# Two binder helices against a bacterial DsrE family protein

An arginine stands out on a helix of the target, a bacterial DsrE family protein. In the starting model, both interface helices of a 79-residue minibinder converge on it, offering a salt bridge to its charged tip and leucines to pack against its side chain.

Target sequence: MHGDKHHDHHEHHGSDDERGRKRRTTIVISRHGMGDAPAELSLKLVQSHLGLLDADDRVPYAICLYGEGVKLAVEGSAVLDELRSLAAKGARVVVCTTCLNFFGLADRLQAGAAGSMKDIVEMQWNAKRVITL

Starting binder: NNSAEIAILKEMIAILEPPLLRQMKRLAKLQKQLAQPGQSEQQKKKLEAAIRRVRKIMFIILRILRAIKRRLRRLQQQQ

All structures here are computed, as is every verdict on whether binding grows, fades or holds; nothing is measured. Each candidate is made from the incumbent, the best design so far.

## The second helix and the target helix

R55L replaces binder Arg55, which hydrogen-bonds to the backbone of target Ala87 and Gly90 and rests against Ala88 and Gly90. The candidate is expected to be a much weaker binder. It has no reliable modelled placement, perhaps because leucine cannot donate hydrogen bonds where the target helix ends.

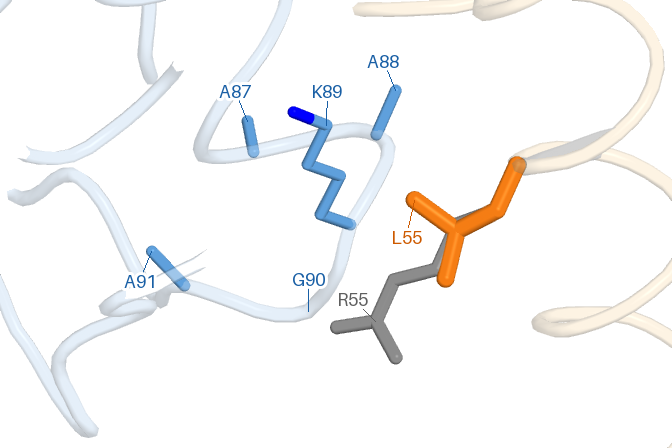
R55L overlaid on the earlier pose near target Ala87, Ala88 and Gly90, with the old side chain gray, the new one orange and target residues blue. These views use one predicted model apiece and draw its polar contacts as dashes; some don't hold up in repeat predictions, and the text doesn't count them.

K69H changes binder Lys69, which forms a salt bridge with target Asp81 but lies near the like-charged Arg84, the central arginine. A much weaker binder is predicted. Histidine hydrogen-bonds to Asp81, but being mostly neutral, it probably cannot stand in for the charge pair. Binder Arg55 also loses its bond to target Ala87.

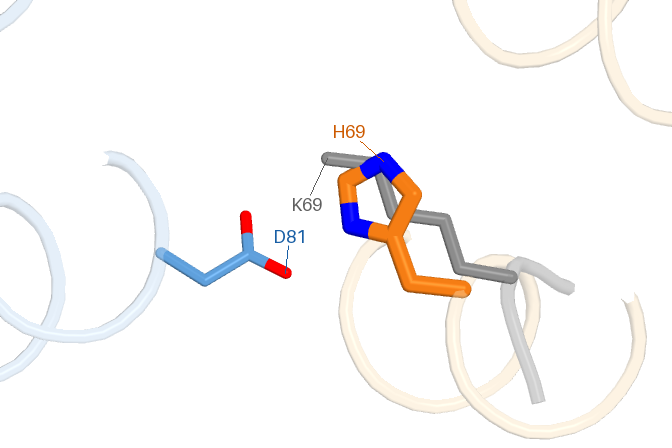
K69H beside target Asp81.

## The strand contact and the charged patch

A28Q enlarges binder Ala28, which only grazes target Ala113. This candidate is expected to bind far more weakly. Glutamine does pack against Ala113, so the contacts leave the result unexplained; a larger polar group may fit poorly here.

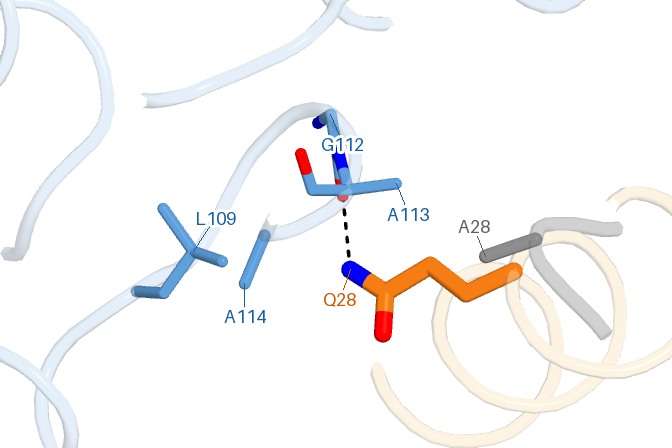
A28Q near target Leu109, Gly112 and Ala113.

R66K alters binder Arg66, which forms a salt bridge with target Asp54 and leans on Asp81. The prediction is a weaker binder. Lysine keeps the charge but makes no lasting contact, suggesting that arginine's reach and broad tip matter.

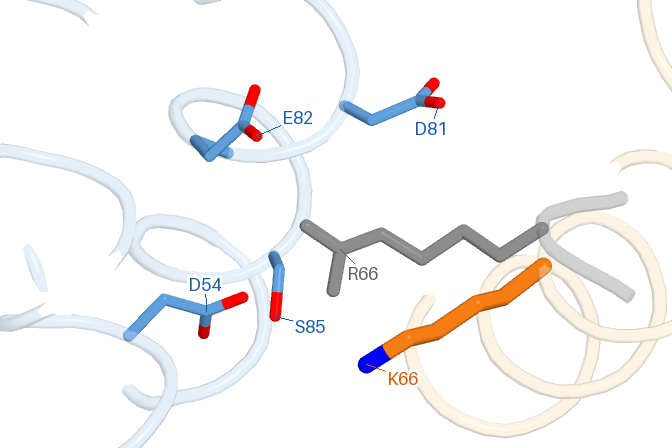
R66K with target Asp54, Asp81, Glu82 and Ser85.

L27K and R66Y come together. Binder Leu27 brushes target Ala87, while Arg66 pairs with target Asp54. Much weaker binding is expected, and the model finds no dependable pose. Losing a positive charge at the acidic patch is a plausible cause, although the two effects cannot be separated.

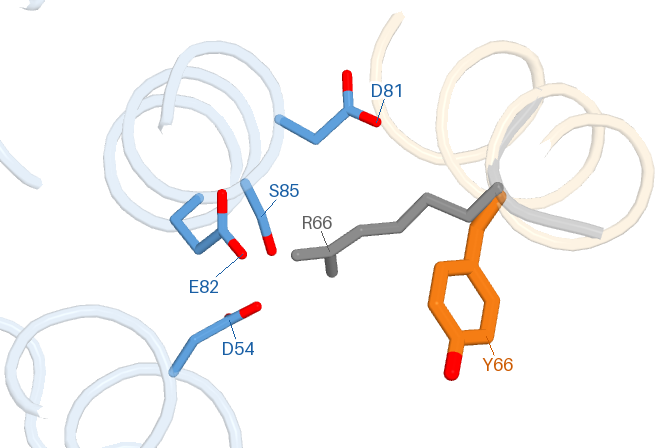
R66Y overlaid on the earlier pose near target Asp54, Asp81 and Glu82.

E17D shortens binder Glu17, which makes the salt bridge to target Arg84 and sits close to the like-charged Asp81. The candidate is expected to be a weaker binder. Aspartate hardly reaches Arg84, so one methylene group seems to decide whether the pair forms.

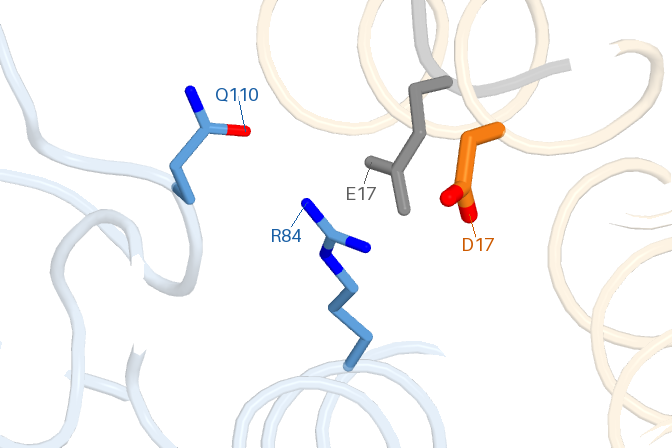
E17D beside target Arg84 and Gln110.

## The helix end and the neighboring loops

F59R replaces binder Phe59, which has only glancing contact with target Ala88 and Lys89. A much stronger binder is predicted, and this candidate becomes the incumbent. Arg59 packs against Ala88 and hydrogen-bonds to its backbone. The gain could come from that contact or from removing a poorly buried aromatic ring.

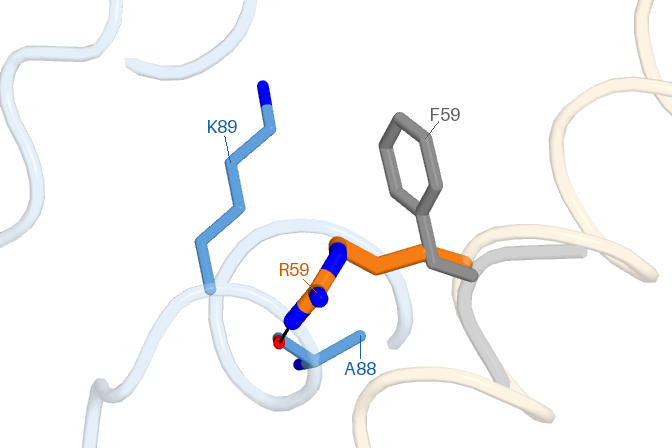
F59R beside target Ala88 and Lys89.

With Arg59 carried forward, L20I and M58K change binder Leu20, which lies against target Arg84, and binder Met58, which covers target Ala88. The pair is expected to give a far weaker binder. No trustworthy pose emerges. Lysine may put a charge into nonpolar packing, or isoleucine's branching may fit the helix badly.

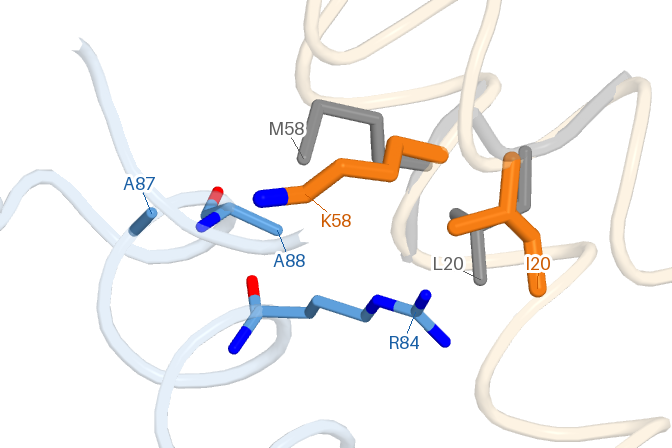
M58K and L20I overlaid on the earlier pose near target Arg84, Ala87 and Ala88.

L21K and Q31Y replace binder Leu21 and Gln31, which pack against target Gln110 and Arg92 respectively. Predicted binding is much weaker. Both new residues keep those partners, and Lys21 adds a hydrogen bond to Gln110. However, binder Ala28 loses its packing on target Ala113, and binder Arg55 its bond to Ala87, which may reflect a shift in seating.

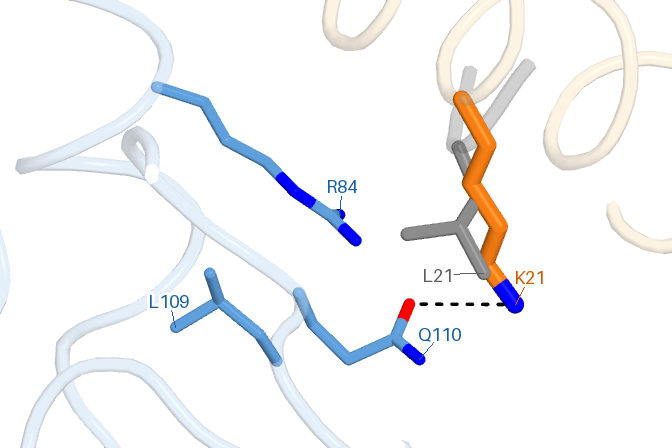
L21K near target Arg84, Leu109 and Gln110.

Q43R accompanies R55L. Binder Gln43 has no stable target contact, while Arg55 holds the backbone at the end of the target helix. The candidate is expected to be a much weaker binder. Arg43 finds no partner, and Leu55 touches target Ala88 and Gly90 without hydrogen bonds. Given its earlier result alone, R55L is the likelier cause.

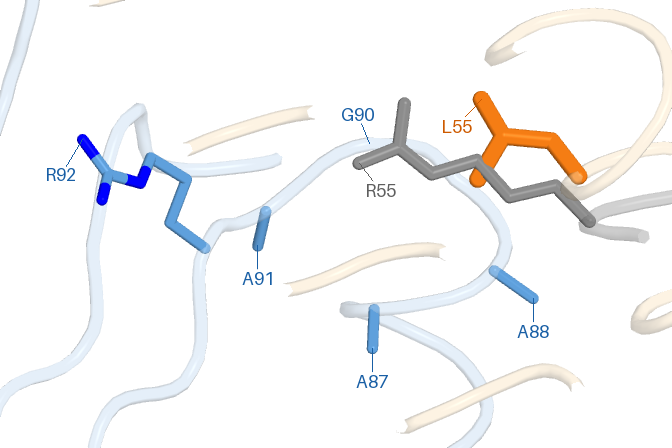
R55L near target Ala87, Ala88 and Gly90.

L21Y and R55P change the binder's leucine on target Gln110 and the same backbone-bonding arginine. Far weaker binding is predicted. Tyr21 packs against target Leu109 and Gln110 and bonds to the Leu109 backbone, but Pro55 retains only Ala88, and packing on target Ala113 and Arg92 disappears. Proline may distort the binder helix as well as removing hydrogen bonds, though its share is not isolated.

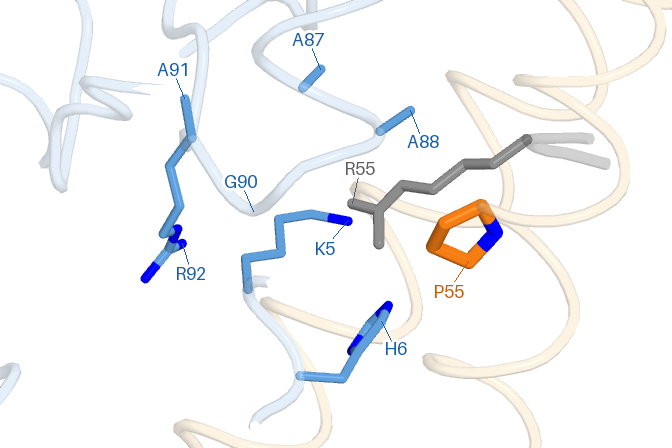
R55P with target Ala87, Ala88, Gly90 and Arg92.

## Along the target helix

L62H and R66T alter neighbors on the binder's second helix. In the incumbent, Leu62 lies across target Asp81, Arg84 and Ser85, while Arg66 forms salt bridges with target Asp54 and Glu82, touches Asp81 and hydrogen-bonds to Ser85. A much weaker binder is expected. The complex cannot be placed with confidence; threonine is probably too short to reach the acids, and histidine may pack less well than leucine.

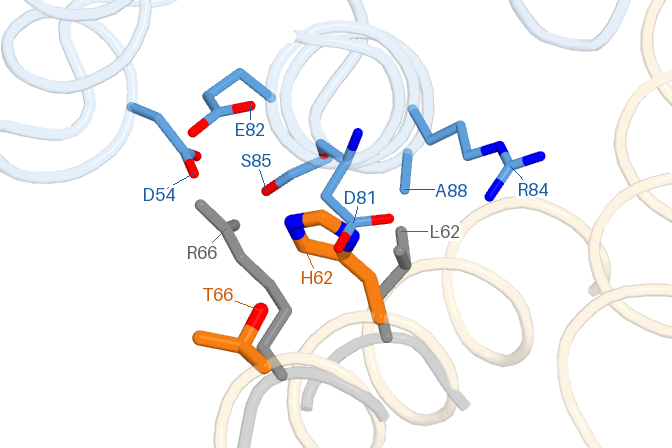
L62H and R66T overlaid on the earlier pose near target Asp54, Asp81, Glu82, Arg84 and Ser85.

R55N and K69E replace binder Arg55, bonded to target Ala87 and Gly90, and binder Lys69, paired with target Asp81. This combination is predicted to bind much more weakly, with no settled pose. Glutamate would likely repel Asp81, and asparagine lacks arginine's reach, so either could contribute.

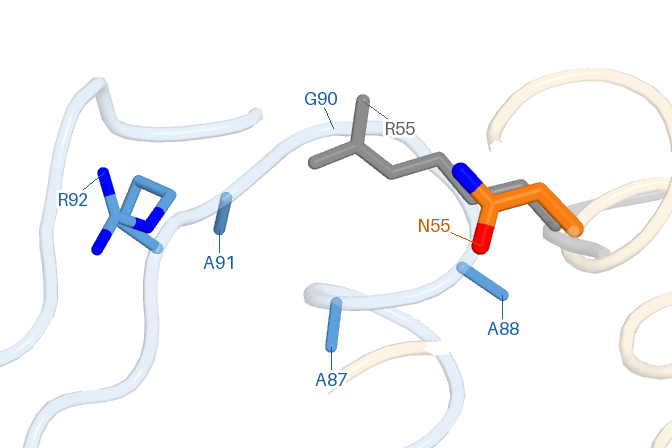
R55N overlaid on the earlier pose near target Ala87, Ala88 and Gly90.

## The strand at target Arg92

Q31Y is now paired with A35D. Binder Gln31 rests on target Arg92, and binder Ala35 has no steady partner. The candidate is expected to be a stronger binder and becomes the incumbent. Tyr31 packs against Arg92 while Asp35 forms a salt bridge with it, although binder Arg55 gives up its bond to target Ala87. A ring and a carboxylate plausibly complement arginine's flat, charged tip, but neither replacement can take the credit alone.

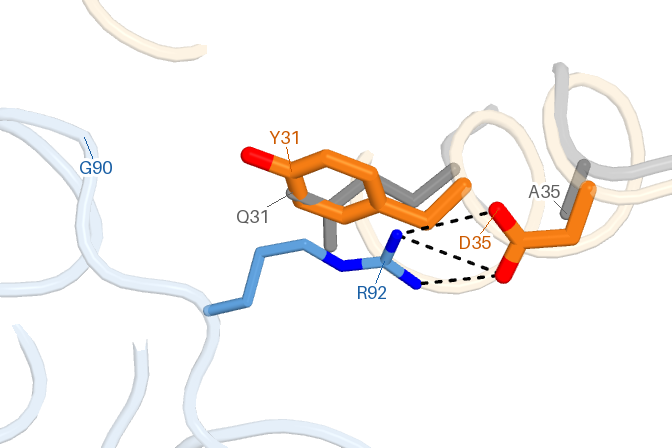
Q31Y and A35D beside target Gly90 and Arg92.

Y31K replaces the new incumbent's tyrosine on target Arg92. The model predicts a much weaker binder and gives no reliable placement. Lysine removes the ring and brings a positive charge near Arg92, and both changes probably hurt.

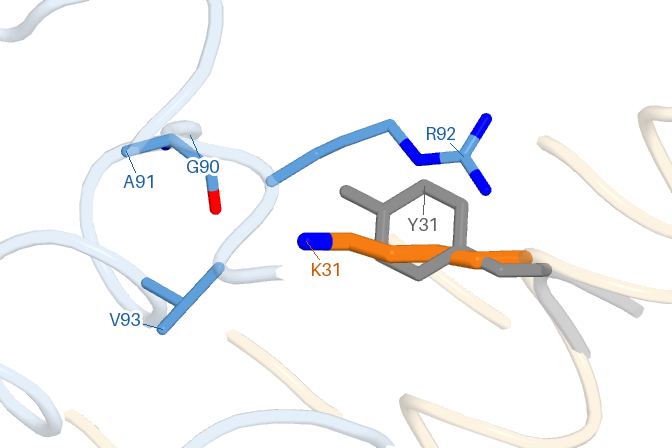
Y31K overlaid on the earlier pose near target Gly90, Ala91 and Arg92.

## Around target Ala88 and Arg84

R59A trims binder Arg59, which touches target Ala88 and bonds to its backbone. Binding is expected to be about unchanged, and the incumbent keeps Arg59. Alanine scarcely contacts Ala88, so the hydrogen bond looks dispensable. The earlier gain may owe more to removing phenylalanine than to adding arginine.

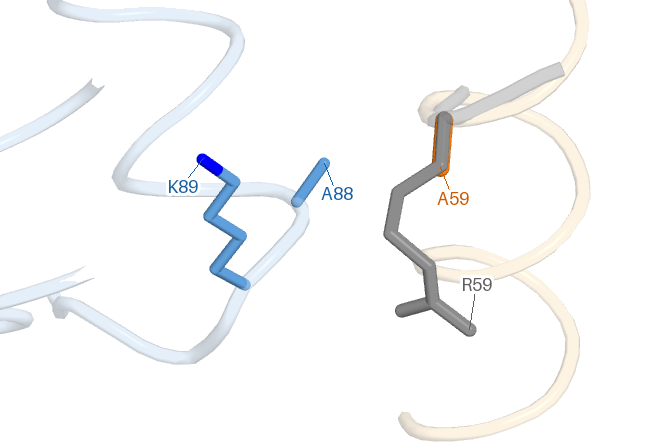
R59A beside target Ala88 and Lys89.

R59I and L62F change that same arginine and binder Leu62, which sits on target Arg84 and Ser85. The candidate is expected to be a far weaker binder. Ile59 still touches Ala88, and Phe62 extends onto target Asp81, while binder Arg66 loses its packing on Asp81 and its bond to Ser85. The ring may crowd Arg66, although a cost from a large hydrophobic residue at 59 is also possible.

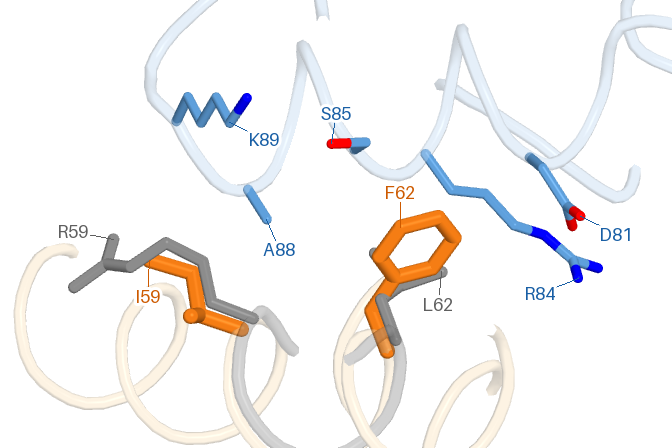
L62F and R59I near target Asp81, Arg84, Ser85 and Ala88.

E17W replaces binder Glu17, the salt-bridge partner of target Arg84. Much weaker binding is predicted. Tryptophan packs against Arg84 without balancing its charge, and binder Arg66 no longer rests on target Asp81. Together with E17D, this suggests that the position needs both negative charge and reach.

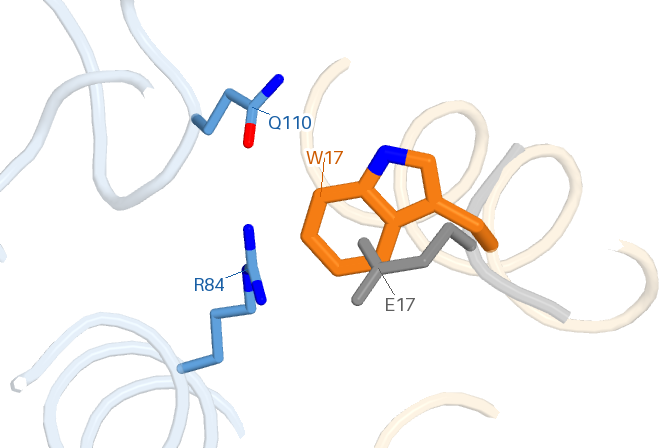
E17W beside target Arg84 and Gln110.

## The whole interface

The best design carries Q31Y, A35D and F59R. It has a confidently modelled interface and is expected to be a much stronger binder than the starting design.

Final binder: NNSAEIAILKEMIAILEPPLLRQMKRLAKLYKQLDQPGQSEQQKKKLEAAIRRVRKIMRIILRILRAIKRRLRRLQQQQ

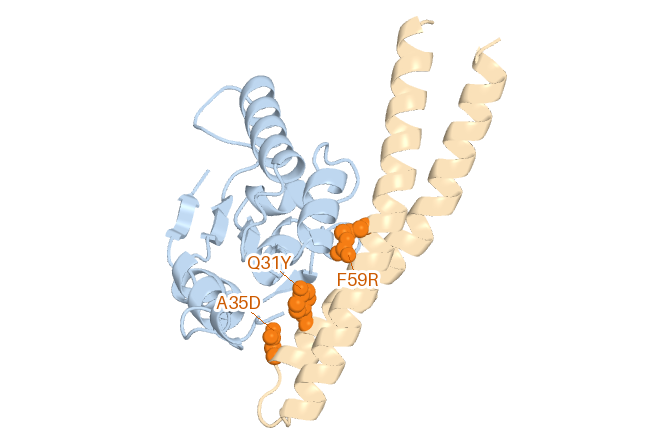
The final complex, with the target pale blue, the binder pale orange and the side chains changed by Q31Y, A35D and F59R as orange spheres.

The predictions favor long, oppositely charged partners for the target's charged patch: binder Glu17 for Arg84, Arg66 for Asp54 and Glu82, and Lys69 for Asp81. They also favor binder Arg55 at the end of the target helix, and Tyr31 with Asp35 around target Arg92. Binder Leu20, Leu21, Met24, Met58 and Leu62 supply the nonpolar packing, although none is tested alone and Met24 is never varied. Binder position 28 does better with alanine than glutamine, while 59 accepts arginine or alanine.

The predictions argue against phenylalanine at binder position 59, lysine at 31, and removing the charge at 17, 55 or 69. Even charge-preserving replacements at 17 and 66 are expected to weaken binding when they shorten the side chain, and an added contact is no assurance of a gain.